Nanobody substitutions against a YjgF-like protein

The target is a YjgF-like protein from leotiomyceta fungi, possibly one domain of a longer chain.

Target sequence: MVYVSGSLGIDPSTGRFVEGTVADRTDQIFRNISAILQEAGSSLKNIVKVNIFLTDMSNFQIMNEAYAKNIPEGVKPVRTCVAVKELPFGSDVEIECIAALDAV

Starting nanobody: QVQLVESGGGSVQAGGSLRLSCAASGNISSILTVGWFRQAPGKEREGVAALDVKFEMAYYADSVKGRFTVSLDNAKNTVYLQMNSLKPEDTALYYCAAEVNRKGFLTLDESGYDYWGQGTQVTVSA

Structure prediction before any mutation:
């Protein structure tokens, strides 16, 4: 199993948060998670649990549209999404996940 | 107002370690983020690491990830940069900086930092 700690919408090439909406930051989070999973012998298709933290639940629909585009077809991971008072570095979204390893 | 003073710089051979200190004084309760930046001769200043003070969460530039660690000592109002497995490419003048006015999302963008130290030199010989 691969445990991916909370990921933020930071572009690793610039070290800066991507601009735009919470959807753009969600897309970047999944790019970051995909890279971590691939290095660990896994991939997005193997995610089994996702936790999503928003600083404002009014962003749920915008976040969810980006989320749905990034999750592969098939059996979807179980998911929790809650609002929190604040997130690190002033972020508006943070996502953590658990993934199974690729089968041998 | 916040004042930042770096220390701990010096010369070391490749593969060695140094620990830099960033001591904060003044209105330290206003500090949101502490960043570490570096500037090699003839190059632009670049972000190395950032620490969210409340969450004690760090973000690292890819070039230093796995080699550098940021930590906080609240009792001494000091942020440390532990630099391991140093390479000649790490030679630079190292600065710490503090964000006190939230300007949006901030990690390694130097324009978001309000207060800067004077820098401490790190030299890594082959």

Residues are numbered sequentially along each chain, without an antibody numbering scheme. All structures and binding effects here come from computation, not from experiment.

The starting nanobody sits mainly on two loop regions of the target. Around target F89 gather binder T33 from CDR1 and A50, D52, M57 and Y59 from CDR2, while binder K54 and F55 meet target E86. CDR3 also reaches F89 and runs along target G15, R16 and F17, with binder D109 forming a salt bridge to R16. This design is our first lead, and each candidate is built on the current lead and compared with it.

1. Binder Y59, in CDR2, rests against target I10, G15 and F89. What happens when Y59V replaces its ring with a small branched side chain? Result: Predicted binding is greatly reduced, and the starting design remains the lead. The model finds no reliable placement for this candidate. Valine is probably too short to span the surface that the ring covers.

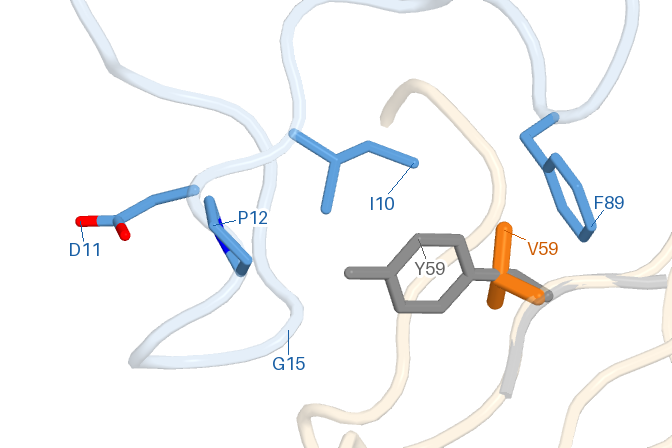
Y59V overlaid on the lead's pose near target I10, G15 and F89, with the old side chain gray, the new one orange and target residues blue. In every panel, a dashed line is a polar contact in that particular model; the text counts only contacts that most of the models share.

2. Binder D52, also in CDR2, touches target F89 and hydrogen-bonds to its backbone. How does the nanobody respond to D52H? Result: The candidate is expected to be a much weaker binder and is set aside. No convincing complex emerges. A compact carboxylate suits a backbone NH, and the larger imidazole may be unable to reach that group without crowding the loop.

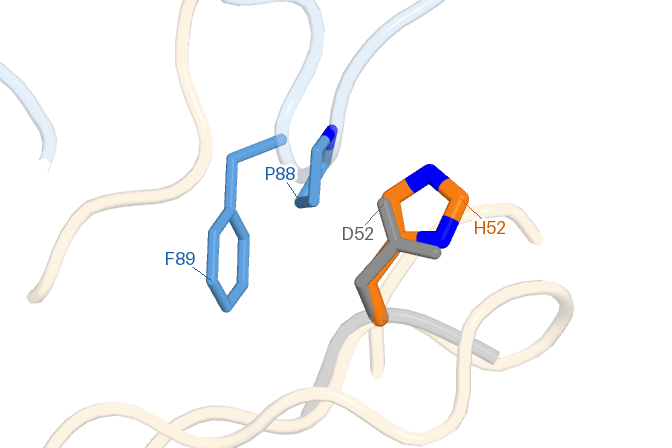
D52H overlaid on the lead's pose beside target P88 and F89.

3. In CDR3, binder F105 lies against target F17, R25, G90, S91 and D92. What follows from F105G, which removes the side chain? Result: Predicted binding is improved, and this candidate becomes the current lead. G105 forms a backbone-to-backbone hydrogen bond with target F17, and binder L106 now leans on R16. In exchange, L106 loses its backbone bond to F89, and binder Y59 leaves G15. Glycine's small size and flexibility probably let CDR3 settle closer to the target's main chain.

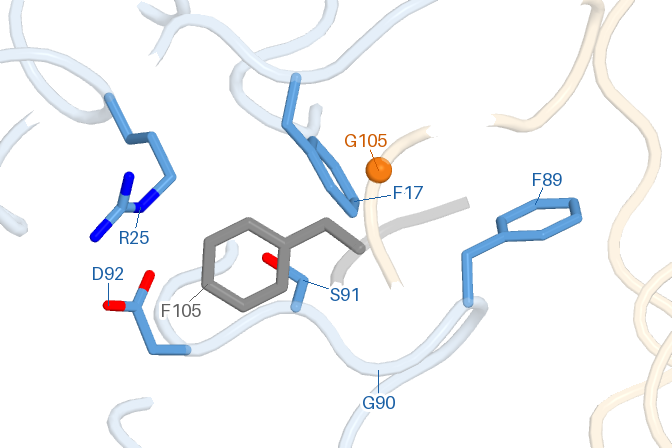
F105G with target F17, R25 and F89 through D92.

4. Binder F55, in CDR2, covers target E86, L87 and P88. What does the extra hydroxyl of F55Y do? Result: Predicted binding is weaker, so F55 stays. The tyrosine keeps the same neighbors and adds a hydrogen bond to E86, but binder Y59 loses contact with F89 and binder L108 loses its backbone bond to G15. The new bond may come at the price of shifting the rest of the interface.

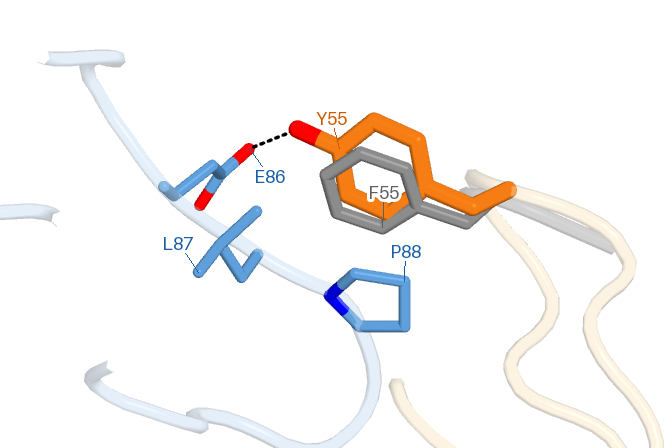
F55Y beside target E86, L87 and P88.

5. Binder A50 in CDR2 touches target F89. In CDR3, L106 rests on target R16, and L108 lies against G15 with a backbone hydrogen bond. How do A50L, L106Q and L108H fare together? Result: By the model, this candidate is less likely to bind, and it is dropped. L50 still meets F89, and Q106 adds a hydrogen bond to R16. However, H108 touches G15 without the backbone bond, and binder T107 comes away from F89. Those losses may outweigh the gain, though we cannot single out one substitution.

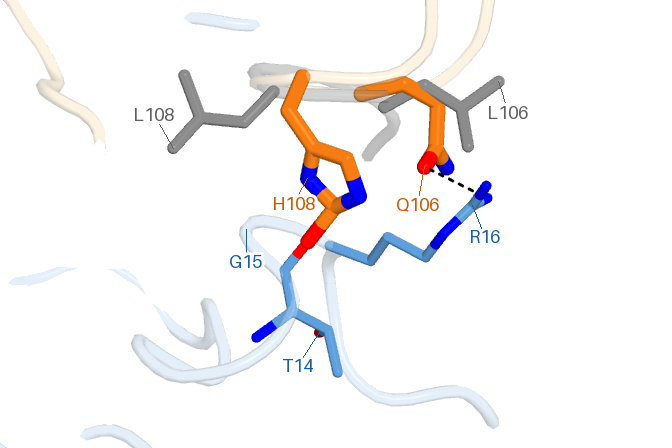
L108H and L106Q near target T14, G15 and R16.

6. Binder L51, in CDR2, only grazes target F89. What is the effect of putting a large ring there with L51W? Result: Predicted binding is far weaker, with no dependable pose, and L51 is retained. So marginal a contact does not explain the loss. Tryptophan may instead disturb the nanobody's own packing and displace neighboring A50 and D52.

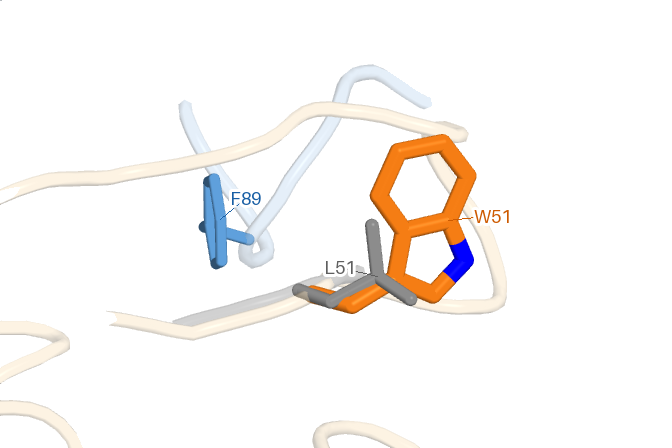
L51W overlaid on the lead's pose near target F89.

7. Binder D109, in CDR3, lies against target R16 and forms a salt bridge with it. What happens when D109Q removes the charge? Result: Predicted binding is essentially unchanged, and the current lead stands. Q109 still touches R16 and gains a hydrogen bond to the backbone of target T14, while binder L108 loses its backbone bond to G15. The salt bridge appears replaceable, perhaps because the new bond compensates.

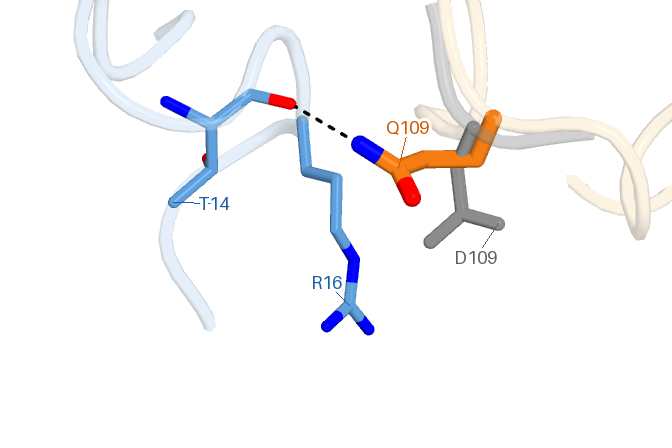
D109Q with target T14 and R16.

8. In the current lead, binder R102 of CDR3 touches target G90. What comes of reversing its charge with R102E? Result: We get a candidate expected to bind more weakly, so arginine stays. E102 makes no lasting contact with the target, and binder L106 slips off R16. Glutamate probably lacks the reach, and its charge may be unwelcome near acidic target residues such as E86.

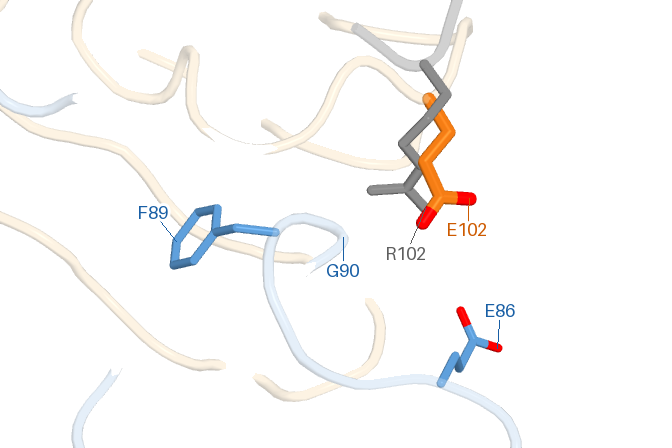
R102E near target E86, F89 and G90.

9. Binder L51 brushes target F89, while binder K54 and D109 form salt bridges with target E86 and R16, respectively. How does the combination L51F, K54S and D109Y behave? Result: The model rates it far less likely to bind and cannot place it with confidence, so it is discarded. Bulk at position 51 could be responsible, as with tryptophan, but so could removing both salt bridges at once.

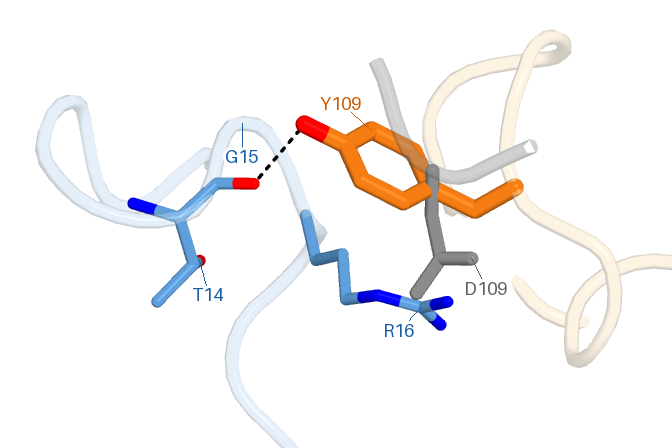
D109Y near target T14, G15 and R16.

10. Binder I28 and V34, in CDR1, have no persistent target contacts. T107, in CDR3, touches target F89 and hydrogen-bonds to the backbone of G15. What do I28T, V34M and T107I do together? Result: Predicted binding is greatly improved, and all three pass into the new lead. I107 nestles against target I10, R16, F17 and F89 and bonds to G15 through its own backbone, while T28 and M34 stay out of the interface. Isoleucine filling a largely hydrophobic recess is a plausible explanation, but indirect help from CDR1 cannot be excluded.

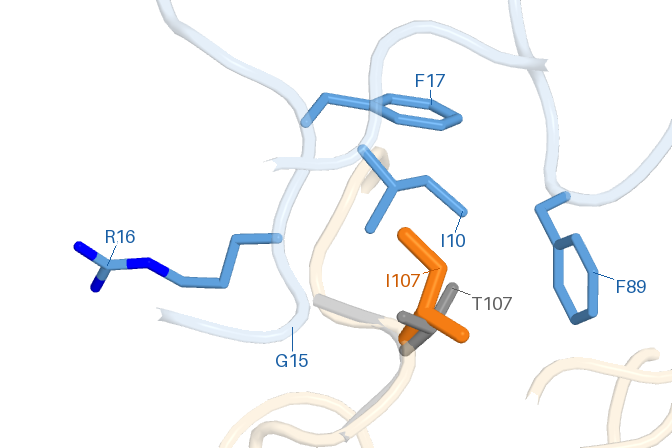
T107I among target I10, G15, R16, F17 and F89.

11. Binder K54 pairs with target E86, R102 now rests on F89, and G105 holds its backbone bond to F17. Where do K54N, R102N and G105F take us? Result: Predicted binding is sharply reduced, and the current lead is kept. No credible pose is found. Restoring phenylalanine may block the close approach of CDR3, and the shorter, neutral asparagines may give up contacts of their own. Their shares cannot be separated.

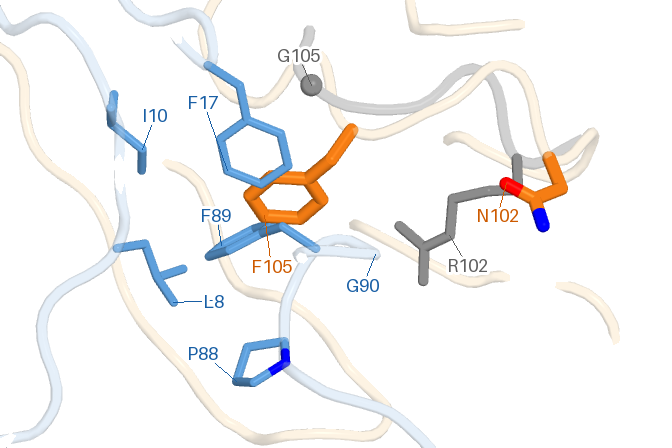
G105F and R102N overlaid on the lead's pose near target F17, P88, F89 and G90.

12. Binder T33, in CDR1, touches target F89, while K54 pairs with E86 and L106 leans on R16. What about T33K, K54L and L106Y? Result: This candidate is expected to be a much weaker binder and goes no further. Its position on the target is unresolved. A long, charged lysine beside the F89 ring is one possible cause, and losing the salt bridge to E86 is another.

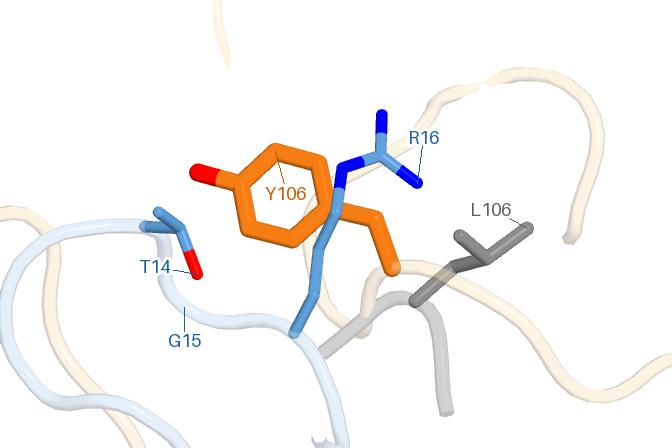
L106Y near target T14, G15 and R16.

13. Binder L51 skims target F89, Y59 lies against I10 and F89, and R102 also meets F89. What is the outcome of L51D, Y59Q and R102L? Result: Binding is far less likely by the model, which offers no trustworthy complex, and none of the three is adopted. Losing the ring at 59 echoes Y59V, although a charge at 51 or a shorter side chain at 102 could also contribute.

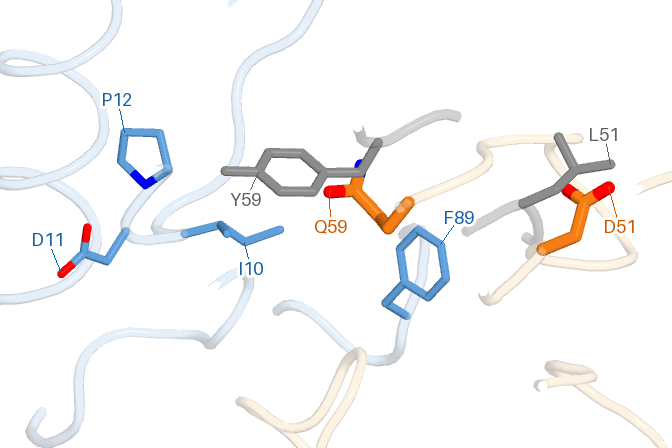
Y59Q and L51D near target I10, D11, P12 and F89.

14. Binder T33 sets a small side chain against target F89. What if T33W, on its own, offers an aromatic partner? Result: Predicted binding is much weaker, and threonine stays. The candidate has no well-defined pose. Tryptophan probably takes up room that F89 needs, a reading that also fits the candidate carrying T33K.

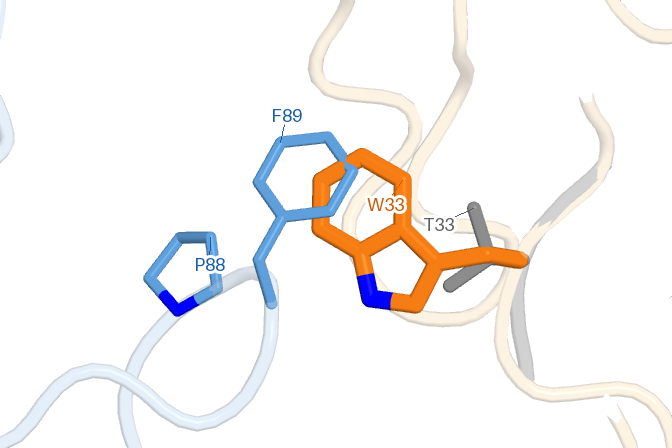
T33W overlaid on the lead's pose beside target P88 and F89.

15. Binder L51 sits at the fringe of target F89. How does the smaller side chain of L51V compare? Result: Predicted binding is about the same, so the current lead keeps leucine. V51 likewise only grazes F89, and binder A50 loses its contact with that residue. Alongside the tryptophan, phenylalanine and aspartate candidates, this suggests that a modest aliphatic side chain suits position 51, perhaps as support for CDR2.

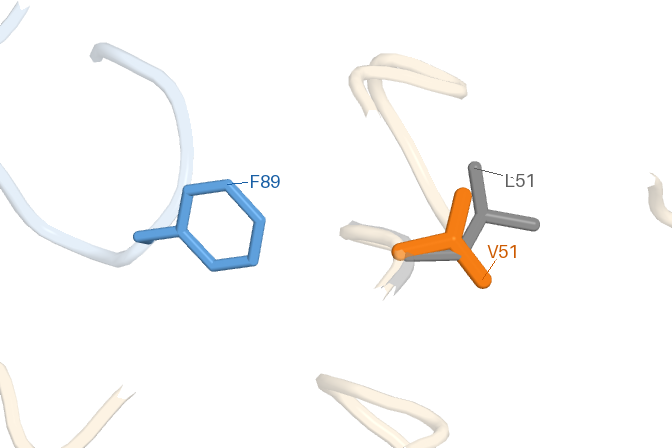
L51V near target F89.

16. Binder M57, in CDR2, lies against target L8, P88 and F89 in the current lead. What does M57Y change? Result: The candidate is expected to be a stronger binder and takes over as the current lead. Y57 preserves those contacts and adds a hydrogen bond to the backbone of target G6. The ring probably fills the same hydrophobic space while holding its hydroxyl within reach of a polar partner.

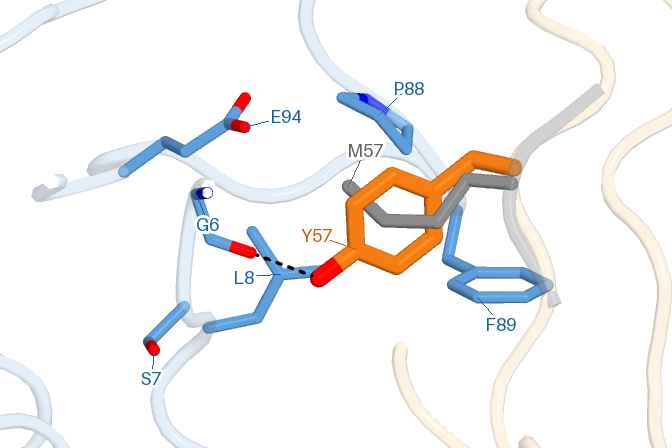
M57Y with target G6, L8, P88, F89 and E94.

17. Binder L106, in CDR3, leans on target R16. What happens with an aromatic side chain there, L106F? Result: Predicted binding is effectively unchanged, and leucine is kept. F106 also rests on R16, while binder I107 loses its backbone bond to G15. Rings can stack well on arginine, but any such benefit may be offset by a small shift in the loop.

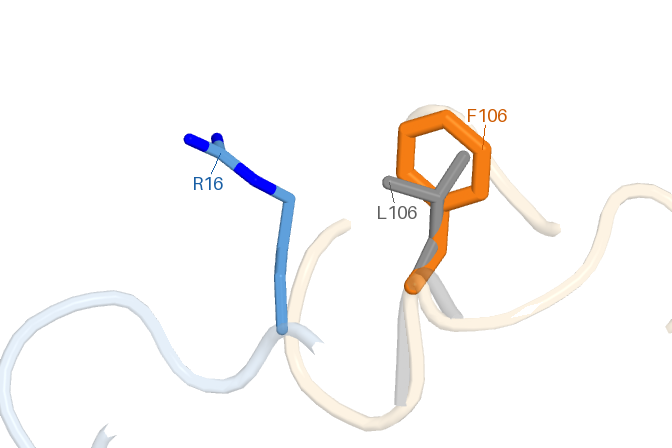
L106F beside target R16.

18. Binder Y57 bonds to target G6 and covers L8, P88 and F89. Y59 touches I10 and F89, and R102 touches F89. How do Y57T, Y59H and R102I perform? Result: Predicted binding is reduced, and the current lead holds. T57 reaches only P88, I102 has no stable contact, and binder I107 loses its backbone bond to G15. H59 retains I10 and F89, and binder K103 moves onto F89 and G90. The shorter side chains at 57 and 102 are plausible causes, although neither is isolated here.

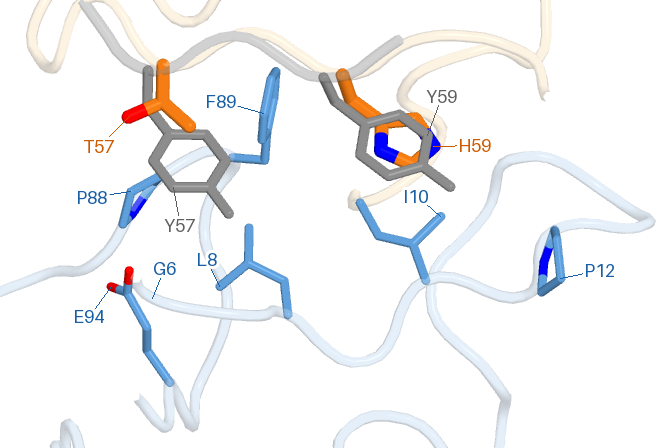
Y57T and Y59H near target G6, L8, I10, P88 and F89.

19. Binder M34 makes no regular target contact, Y57 spans target G6, L8, P88 and F89, and I107 sits among I10, R16, F17 and F89 with a backbone bond to G15. What follows from M34V, Y57Q and I107T? Result: Predicted binding is greatly reduced, and the candidate is not taken forward. V34 remains outside the interface, and Q57 touches only P88. T107 still bonds to the G15 backbone and meets F89, but leaves I10, R16 and F17. Thinner hydrophobic packing at both 57 and 107 probably matters, though position 34 may play a part.

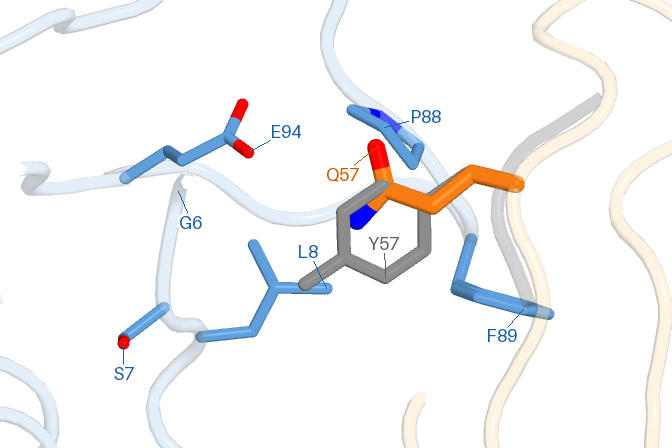
Y57Q near target G6, L8, P88, F89 and E94.

The best design overall is candidate 16, which carries I28T, V34M, M57Y, F105G and T107I. Its predicted binding is far stronger than that of the starting design, and its interface is modelled with confidence.

Final nanobody: QVQLVESGGGSVQAGGSLRLSCAASGNTSSILTMGWFRQAPGKEREGVAALDVKFEYAYYADSVKGRFTVSLDNAKNTVYLQMNSLKPEDTALYYCAAEVNRKGGLILDESGYDYWGQGTQVTVSA

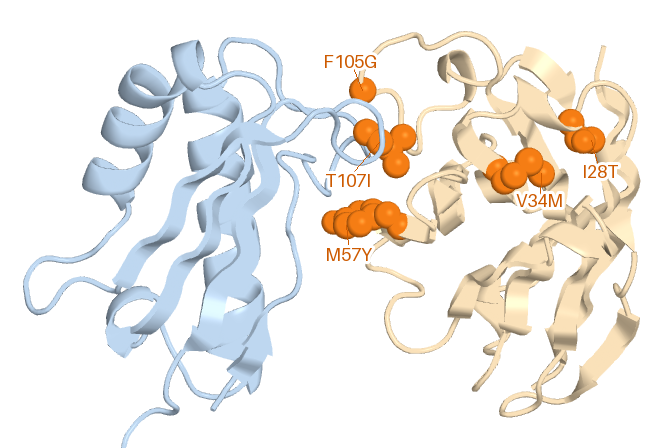
The final complex, with the target pale blue, the binder pale orange and side chains that differ from the start as orange spheres.

What does this target want from a binder? The predictions favor a close fit around target F89: small side chains at binder 33 and probably 50, aspartate at 52 for the backbone hydrogen bond, a ring at 59, and the long arginine at 102. Tyrosine is favored at 57, where it covers target L8 and P88 and bonds to G6. Phenylalanine is preferred to tyrosine at 55. Beside it, K54 pairs with target E86, though its own contribution is never isolated.

Along target G15 to F17, the predictions favor backbone hydrogen bonds from CDR3, with glycine at 105 and a hydrophobic isoleucine at 107, the latter supported only in combination with CDR1 substitutions. The positions facing R16 are more forgiving, accepting leucine or phenylalanine at 106 and aspartate or glutamine at 109. The predictions argue against bulk at 33, 51, 52 and 105, against valine at 59 or glutamate at 102, and against gaining a hydrogen bond at the expense of the surrounding fit.